# Shaping a Nanobody Paratope Against a Cupin Domain

A binder for this target must satisfy several kinds of chemistry at once. The site combines bulky aromatic side chains on a helix, the backbone of a β-strand, and loops carrying histidines, polar groups and charge. Greasy surface needs greasy partners, but any buried polar group needs a hydrogen bond to replace the water it loses.

The target is a cupin domain-containing protein from Candidatus Bathyarchaeota archaeon. The binder is a nanobody. Every structure and every binding outcome here is computed, not measured.

Target sequence: MGFKLDEWGSFLKVGTGYATDVDGKWCSFLETKKGAYRGNHIHPCDQYTVLLGGSAMVVKEINGQLIEYPMTENEVHVTPKGVAHILVPLEDAILYEWWQGPFEAEPCPGVFDEYTKNRDGPSD

Starting nanobody sequence: QVQLQESGGGLEQPGGSLRLSCATSGVNFTILLMGWYRQAPGKQRELVATFSKGGTTDYADFVEGRFTISRDNAKNTVYLQMNGLRPEDTAVYYCHAVVFLAGYDIIVPYWGQGTQVTVSS

Structure prediction before any mutation:
């Protein structure tokens, strides 16, 4: 899958990403490139993710342990409120996400260093 | 997150003027495009004017040179100067922004809550 540049493409370092609100419910459509990551944070509400194509896993910190959850295409993956997580593509991944609450996140530095150190992350 | 707050609406007579303001707040975002939309009762929301990050402006045909969009970068505020107001300009005016959220690497549209403009007949 190739990377396309357009007038906004220079901002989309980890892949194409678009989010919007529909009647107060946030959703997003994301491409995340192999060699990148998204997430590496905590949401104040439940997050739902569907892998539409490619290959990815979600890694969560649960009781001080990092647990890898390979994603199954077209199945809903739930990341509960307050759970630190990172999305790690194994190949270029196409994802759809939605939230039961506000579109907000808090960073969790130091938690997923083994997954971020050799991968491109979202801009600071 | 990003929030948009409109102000400056009100009641005006035909031929009068109003200046709408839209202030943005939040952190870790870059505005790619801002604009004004309007929605009259029973009608679809329609574009009025846009202002791009590169400074390009665009206007709907019905504006007919009466409105001017501008930006004050120091205040993170976009304005719509509305002159020659007509009764058909009566609508709720919404600020709209398309932004890049740096911490997420995504593009997101945001809408304000709207400000009422009423032009008496």
């Amino acid at each position: 899958m190739g990377f396309k540049l357009d007038e906004w493409g220079s901002f989309l370092k980890v892949g194409t990403g678009y989010a919007t609100d529909v009647d107060g419910k946030w959703c997003s459509f994301l491409e995340t490139k192999k060699g990148a990551y998204r997430g590496n944070h905590i949401h104040p509400c439940d997050q739902y993710t569907v892998l539409l194509g490619g290959s990815a896993m979600v890694v969560k910190e649960i009781n001080g342990q990092l647990i890898e959850y390979p994603m199954t295409e077209n199945e809903v993956h739930v990341t509960p409120k307050g759970v630190a997580h990172i999305l790690v593509p194994l190949e270029d991944a196409i994802l759809y996400e939605w939230w039961q609450g506000p579109f907000e996140a808090e960073p969790c530095p130091g938690v997923f260093d083994e997954y971020t150190k050799n991968r491109d992350g979202p801009s600071d | 997150q990003v929030q948009l707050q409109e102000s400056g609406g009100g009641l005006e007579q035909p031929g009068g003027s109003l200046r709408l303001s839209c202030a943005t707040s939040g952190v870790n975002f870059t505005i790619l495009l801002m604009g004004w939309y309007r929605q009259a009762p029973g009608k679809q929301r329609e574009l009025v004017a846009t202002f791009s990050k590169g400074g390009t402006t665009d206007y709907a045909d019905f504006v007919e040179g009466r409105f001017t969009i501008s930006r004050d970068n120091a205040k993170n505020t976009v304005y719509l100067q509305m002159n020659g107001l007509r009764p058909e300009d009566t609508a709720v005016y919404y600020c709209h922004a398309v932004v890049f959220l740096a911490g997420y690497d995504i593009i997101v549209p945001y809408w304000g809550q709207g400000t009422q403009v009423t032009v008496s007949s």

Both chains are numbered sequentially, not by an antibody scheme. In the starting model, CDR1 and CDR2 meet the target's helix residues W8 and F11. CDR3 does most of the work, running from that helix along the strand at G17 to T20 and reaching R38, F103 and S123. Each design below mutates the current template, which is replaced only when a design is predicted to bind better.

## The CDR3 strand and its flanks

The first design combines K53S, V98F, I107P and Y110F. In the template, K53 lies against the target's F11, V98 against W8, and Y110 against W26. I107 touches the target's W8, L12 and Y18, and its backbone pairs with G17 and A19. After these mutations, the binder is predicted to show a loss in affinity relative to the template, which stays in place. The model offers no reliable placement for the new residues. Proline lacks a backbone N–H, so I107P may disturb the strand pairing, but the four mutations cannot be separated.

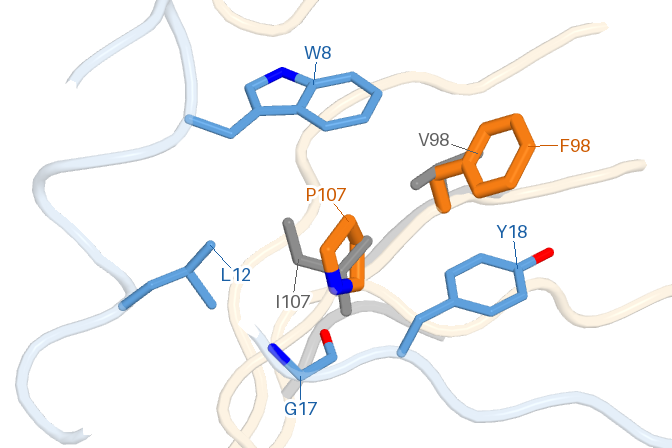
I107P and V98F laid onto the template's pose, with old side chains gray, new ones orange, and the target's W8, L12, G17 and Y18 blue. The close-ups each come from a single predicted structure, whose polar contacts are dashed; the description keeps to bonds found in a majority of the models.

## Position 104 and the center of CDR3

The next design is Y104W. Y104 touches the target's H41, F103 and A105, its side chain hydrogen-bonds to the backbone of A105, and its own backbone bonds to R38. Computed for Y104W: tighter binding to the target, so W104 enters the template. The tryptophan keeps the backbone bond to R38 and adds contacts with the target's H43 and E104, while the side-chain bond to A105 disappears. Binder residues G103 and D105 also lose hydrogen bonds to S123. The larger aromatic surface probably outweighs these losses.

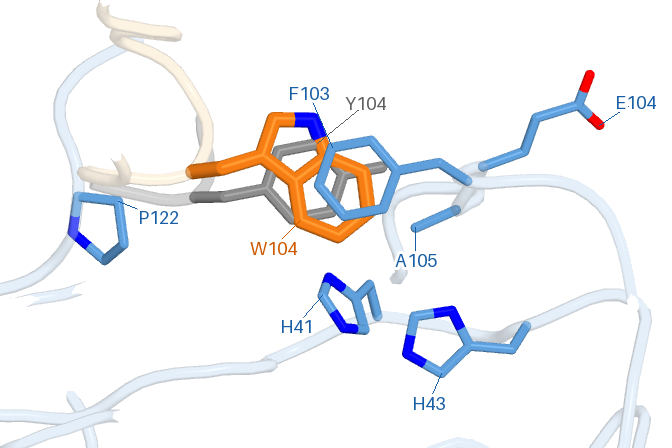
Y104W beside the target's H41, H43, F103, E104, A105 and P122.

F100A and D105S come together. F100 rests on the target's F11 and L12. D105 touches L12, K13, V14 and P122, its side chain bonds to the backbone of K13 and V14, and its backbone bonds to R38. For this variant, binding to the target probably deteriorates, and the template is unchanged. A100 keeps only F11. S105 bonds to the target's S10, touches V14, and pairs through its backbone with G17 while keeping R38. The smaller side chains likely give up useful contact, though the pair hides each one's share.

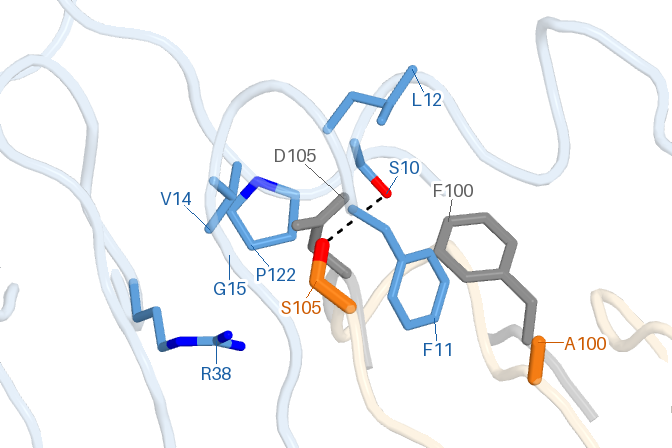
F100A and D105S near the target's S10, F11, L12, V14, G15, R38 and P122.

The following design carries T56W, D58V, W104L and I107F. T56 has no steady contact, and D58 only grazes the target's M1. W104 lies among H41, H43, F103, E104 and A105, while I107 touches W8 and L12 and pairs with G17 and A19. The binder bearing these mutations is predicted to engage the target far less tightly than the template does, so none is kept. No trustworthy pose emerges. Loss of the aromatic ring at 104 may contribute, but three other mutations accompany it.

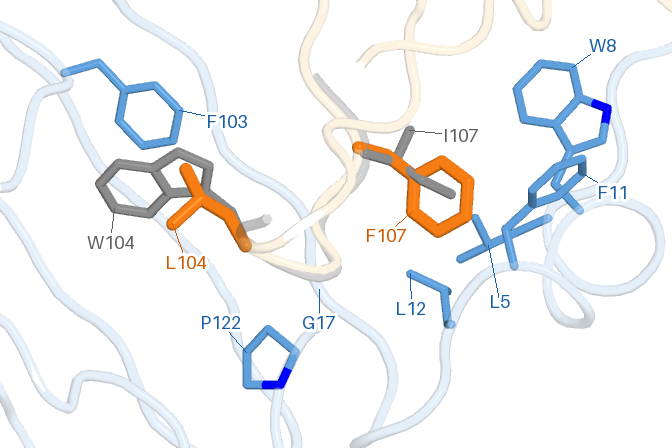
W104L and I107F laid onto the template's pose, near the target's L5, W8, F11, L12, G17, F103 and P122.

W104M and Y110I replace two aromatic residues. W104 has the contacts just described, and Y110 lies against the target's W26. The variant shows much poorer predicted binding, and the template stands. The new side chains cannot be placed with confidence. Methionine and isoleucine are greasy but have no aromatic ring, which may matter beside this target's histidines and tryptophan.

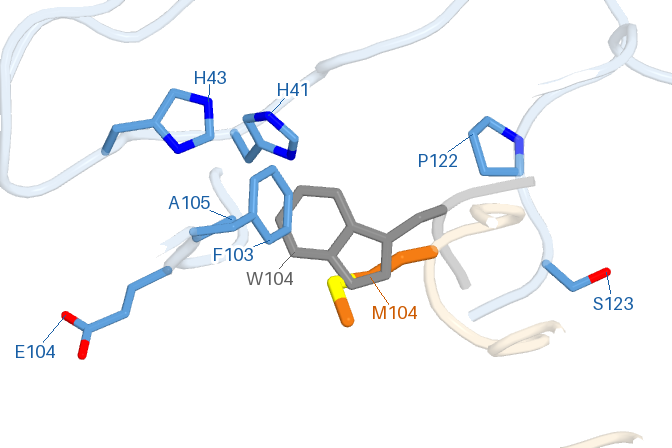
W104M near the target's H41, H43, F103, E104, A105, P122 and S123.

## The CDR3 tip and the neighboring CDR2

F100Y and I107L are both conservative mutations. F100 touches the target's F11 and L12; I107 touches W8 and L12 and pairs with G17 and A19. The binder with both should bind the target about as avidly as the template, by prediction, and neither is carried forward. Y100 keeps its contacts and adds a side-chain hydrogen bond to the backbone of F11. L107 keeps its contacts and its pairing, and reaches F3 as well. Similar size and greasiness plausibly explain the parity.

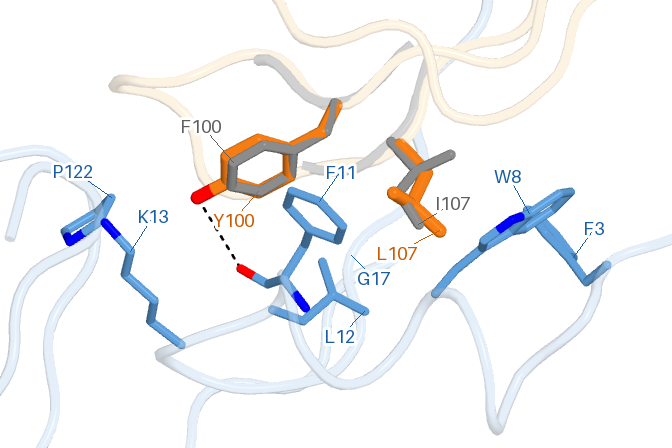
F100Y and I107L near the target's F3, W8, F11, L12, K13, G17 and P122.

D105V and P109I come next. D105 still makes its side-chain bonds to the backbone of the target's K13 and V14, and P109 touches Y18 and T20. After D105V and P109I, the binder is predicted to show parity in affinity with the template, which remains as it is. V105 touches the target's S10, F11, V14 and P122 and keeps the backbone bond to R38. I109 bonds through its backbone to A19 and T20. K53 gains a salt bridge with the target's E7, while T30 and L32 leave the helix. New nonpolar contacts may offset the lost polar ones.

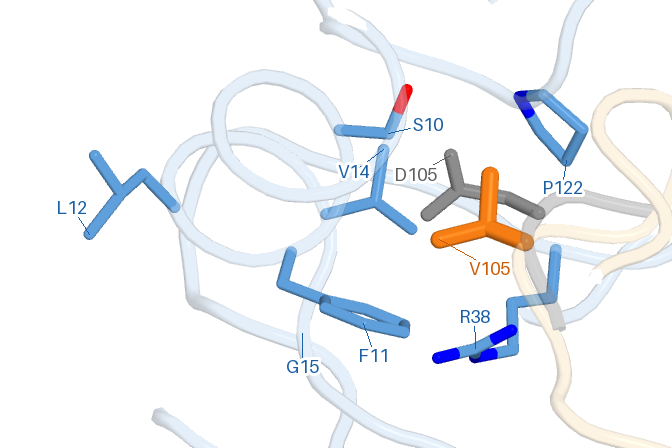
D105V near the target's S10, F11, L12, V14, G15, R38 and P122.

G54Y and A102R fall on two different loops. G54 has no steady contact; A102 touches the target's S123 and pairs with its backbone. Computed for G54Y and A102R: tighter binding to the target, so both join the template. Yet Y54 merely brushes the target's F3, and R102 brushes S123 and D124. The whole pose shifts: G103 now pairs with S123, D105 bonds to S10, and L32 leaves W8 and F11. The direct contacts of the new side chains do not explain the gain.

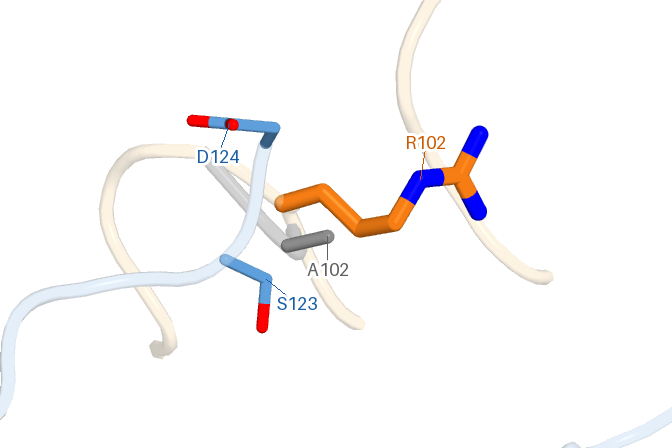
A102R near the target's S123 and D124.

## CDR1 and the target's N-terminal helix

L32K is tried with D105P. In the shifted pose, L32 touches the target's F3. The side chain of D105 bonds to S10 and S123, including the backbone of S123, while its own backbone bonds to R38. For the variant with L32K and D105P, predicted binding to the target probably deteriorates by a wide margin, and the template is retained. K32 forms a salt bridge with the target's E7. P105 touches S10, F11, V14 and P122 and keeps the bond to R38, but the aspartate's side-chain bonds are gone. The salt bridge evidently does not compensate, though the pairing leaves the main cause open.

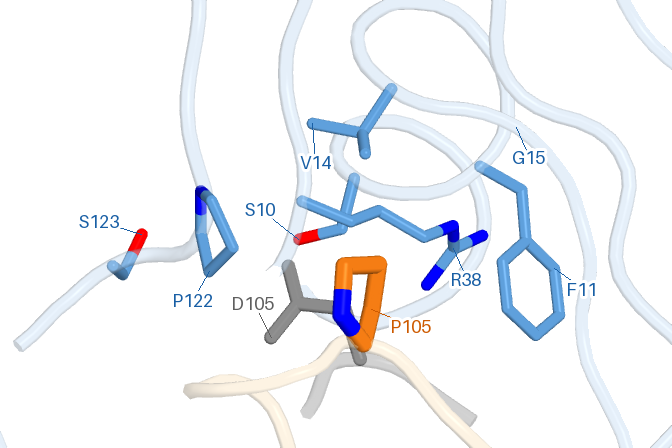
D105P near the target's S10, F11, V14, G15, R38, P122 and S123.

Y54G, F100Y, R102A and I107G form the next design. Y54 brushes the target's F3, R102 brushes S123 and D124, and F100 touches E7 and F11. I107 touches F11 and Y18 and pairs with G17 and A19. The binder bearing all four is predicted to engage the target far less tightly than the template does, and they are discarded. No dependable pose is available. Glycine at 107 removes a greasy side chain from a nonpolar contact, a plausible but unisolated cost.

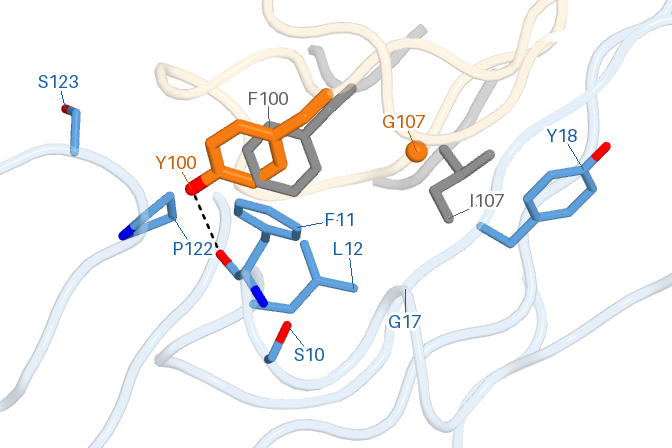
F100Y and I107G near the target's S10, F11, L12, G17, Y18, P122 and S123.

L32F is tested alone. L32 touches only the target's F3. The L32F variant shows poorer predicted binding, so L32 stays. F32 reaches the target's W8 and F11, and T30 regains F11. Elsewhere, D105 loses its bond to S10, F100 leaves E7, and I107 leaves F11. The contacts around F32 look richer, so they do not account for the loss.

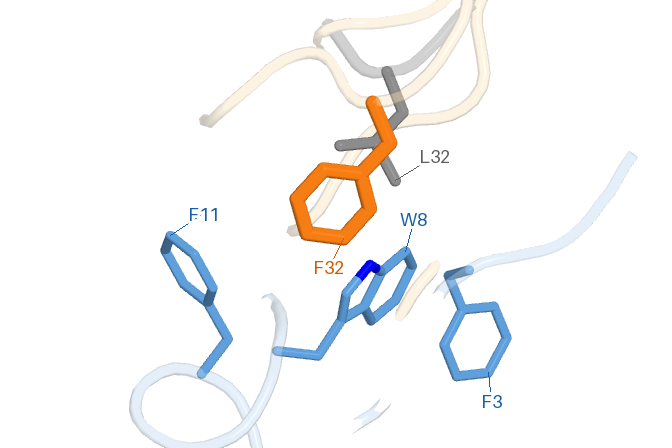
L32F near the target's F3, W8 and F11.

F29L, K53L, F100A and D105G arrive together. F29 has no steady contact. K53 touches the target's G2 and bonds to its backbone, F100 touches E7 and F11, and D105 keeps its bonds to S10, S123 and R38. The binder with these mutations should, by prediction, bind the target far less avidly than the template, which is unchanged. The new residues have no reliable placement. The set removes an aromatic contact and two charged, hydrogen-bonding side chains, any of which may matter.

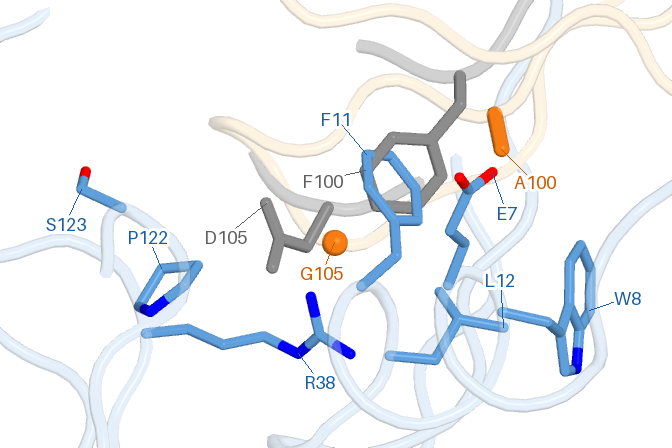
F100A and D105G near the target's E7, W8, F11, L12, R38, P122 and S123.

L32F returns with T57I, R102S and I106V. L32 touches the target's F3, T57 has no steady contact, R102 brushes S123 and D124, and I106 touches G17 and F103. After these four mutations, the binder is predicted to show a gain in affinity over the template, and all four are carried forward. F32 meets the target's W8 and F11, V106 touches G17, Y18 and A19, and S102 brushes the same residues as before. I57 still has no steady contact. T30 and K53 now reach F11, and Y54 reaches W8. Because L32F alone is predicted to lose, the gain depends on its companions, but which one is unresolved.

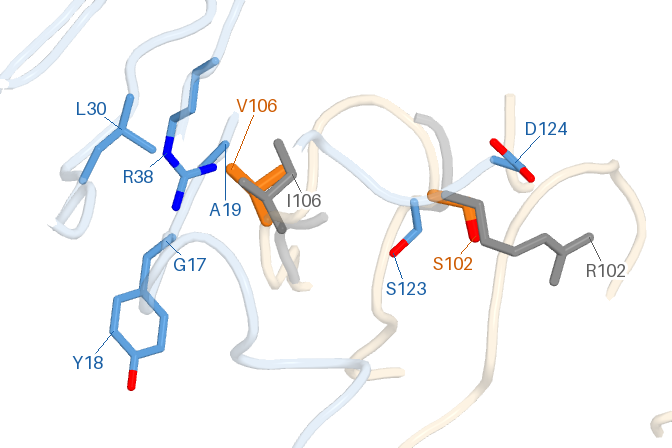
R102S and I106V near the target's G17, Y18, A19, L30, R38, S123 and D124.

## The strand contact and the CDR2 aromatic

F100Y, S102R, I107R and V108M alter CDR3. F100 touches the target's F11, and S102 brushes S123 and D124. I107 touches Y18 and pairs with G17 and A19, and V108 touches A19 and W26. Computed for this set: much weaker binding to the target, so the template holds. No confident placement is available. I107R puts a positive charge where a greasy side chain sat, a likely though unisolated penalty.

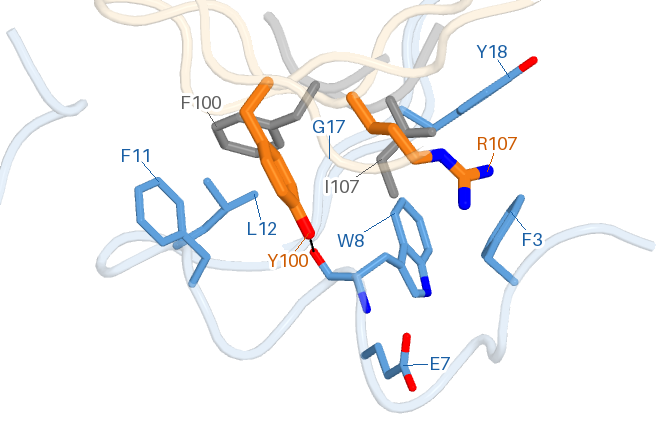
F100Y and I107R near the target's F3, E7, W8, F11, L12, G17 and Y18.

F32W and Y54H modify two aromatic positions. F32 touches the target's W8 and F11, and Y54 touches W8. For this variant, predicted binding to the target probably deteriorates, and neither mutation is kept. W32 retains both contacts, but H54 only grazes W8, and T30 and K53 leave F11. Histidine is smaller and more polar than tyrosine, which may weaken the aromatic contact.

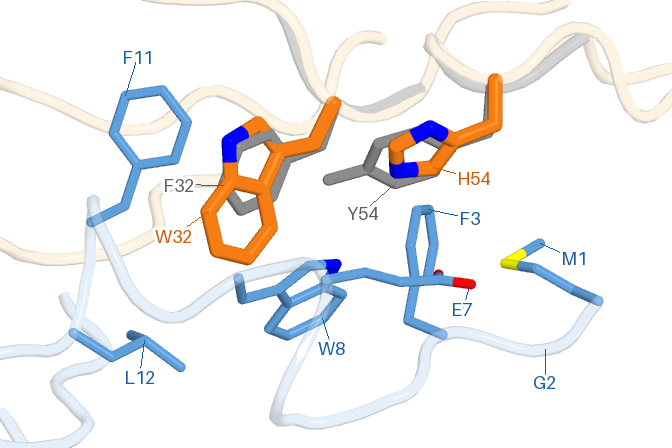
F32W and Y54H near the target's M1, G2, F3, E7, W8, F11 and L12.

V106Y is a single mutation. V106 touches the target's G17, Y18 and A19. The binder bearing V106Y is predicted to engage the target less tightly than the template does, so valine remains. Y106 spreads over G17, A19, S28, L30, R38 and F103 and hydrogen-bonds to E97, while T30 and K53 lose F11. More local contact does not bring better predicted binding; the bulk of tyrosine may disturb the fit elsewhere.

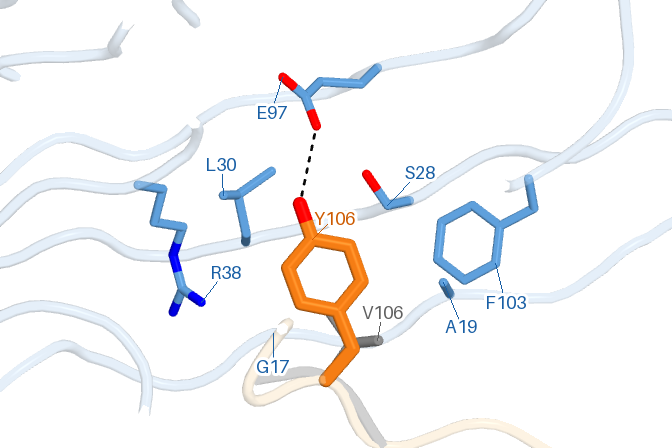
V106Y near the target's G17, A19, S28, L30, R38, E97 and F103.

Y54N isolates the CDR2 position. Y54 touches the target's W8. The Y54N variant shows poorer predicted binding, and Y54 stays. N54 hydrogen-bonds to the target's E7 but gives up W8, and W104 loses W99. One polar bond probably does not repay the lost aromatic contact.

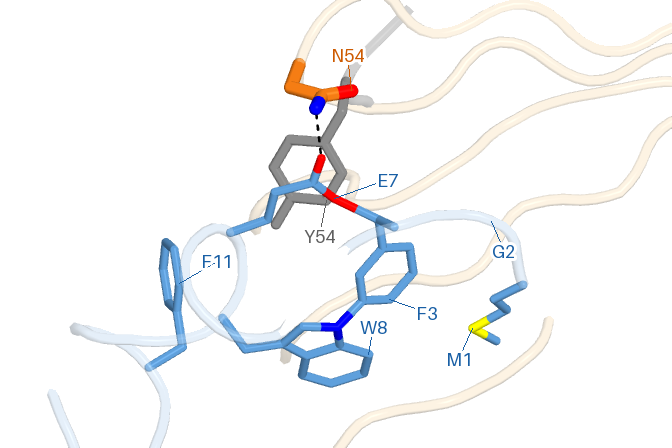
Y54N near the target's M1, G2, F3, E7, W8 and F11.

Y54Q joins V106I. Y54 touches the target's W8, and V106 touches G17, Y18 and A19. The binder with both should, by prediction, bind the target far less avidly than the template, so neither is adopted. Q54 only skims E7 and W8. I106 touches G17 and F103 but not Y18 or A19, and W104 again loses W99. Losing the aromatic ring at 54 probably contributes, while the share of V106I stays unclear.

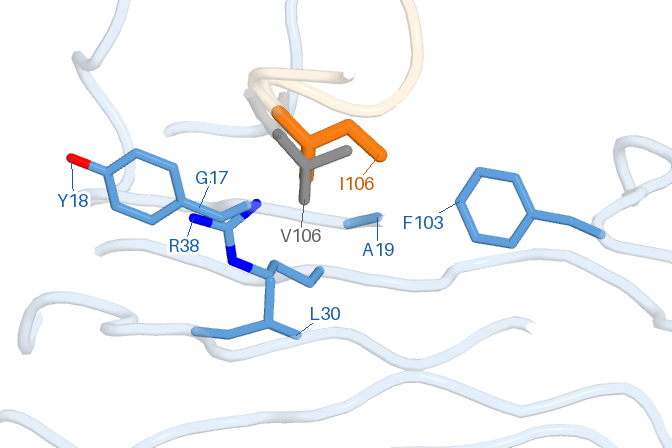
V106I near the target's G17, Y18, A19, L30, R38 and F103.

## The complete interface

The best design overall is therefore the template that carries L32F, G54Y, T57I, A102S, Y104W and I106V relative to the start. It is predicted to bind far better than the starting nanobody, with moderate confidence in the modelled interface.

Best design sequence: QVQLQESGGGLEQPGGSLRLSCATSGVNFTIFLMGWYRQAPGKQRELVATFSKYGTIDYADFVEGRFTISRDNAKNTVYLQMNGLRPEDTAVYYCHAVVFLSGWDVIVPYWGQGTQVTVSS

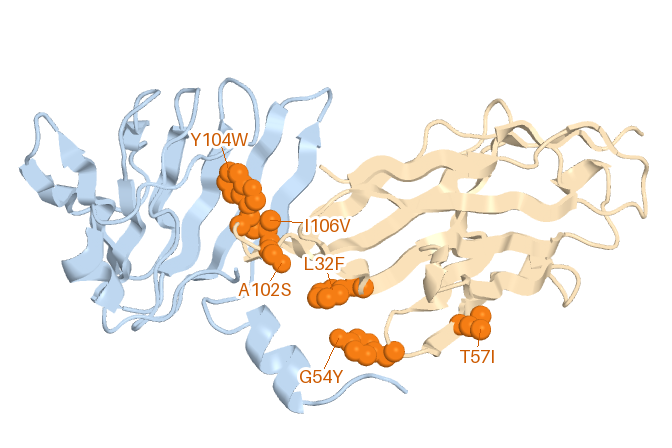
The whole final complex, target pale blue and binder pale orange, with the side chains that differ from the start shown as orange spheres.

## What this target wants from a binder

The predictions favor a broad aromatic at 104, facing the target's H43, W99, F103, E104 and A105. Tryptophan beats tyrosine in a clean comparison, while leucine and methionine appear only in designs that lose badly.

At 54, tyrosine against the target's W8 is favored. Asparagine loses on its own, and histidine, glutamine and glycine all appear in losing combinations. At 32, phenylalanine is favored only in the right company.

Along the target's strand, position 106 favors valine over tyrosine; isoleucine there is less clearly judged. Position 107 favors a greasy side chain with its backbone pairing intact. Leucine is tolerated, while proline, glycine, arginine and phenylalanine all occur in losing groups.

Position 100 seems to want an aromatic ring for the target's F11, since alanine appears only in losing designs. Aspartate at 105 offers useful hydrogen bonds, but the parity of D105V with P109I shows that they are not strictly required. Position 102 looks permissive: arginine and serine each enter with a gain, and neither makes firm contact.

What to avoid, on these predictions, is trading aromatic surface for a lone polar bond, placing charge or proline at 107, and judging a mutation by its own contacts alone.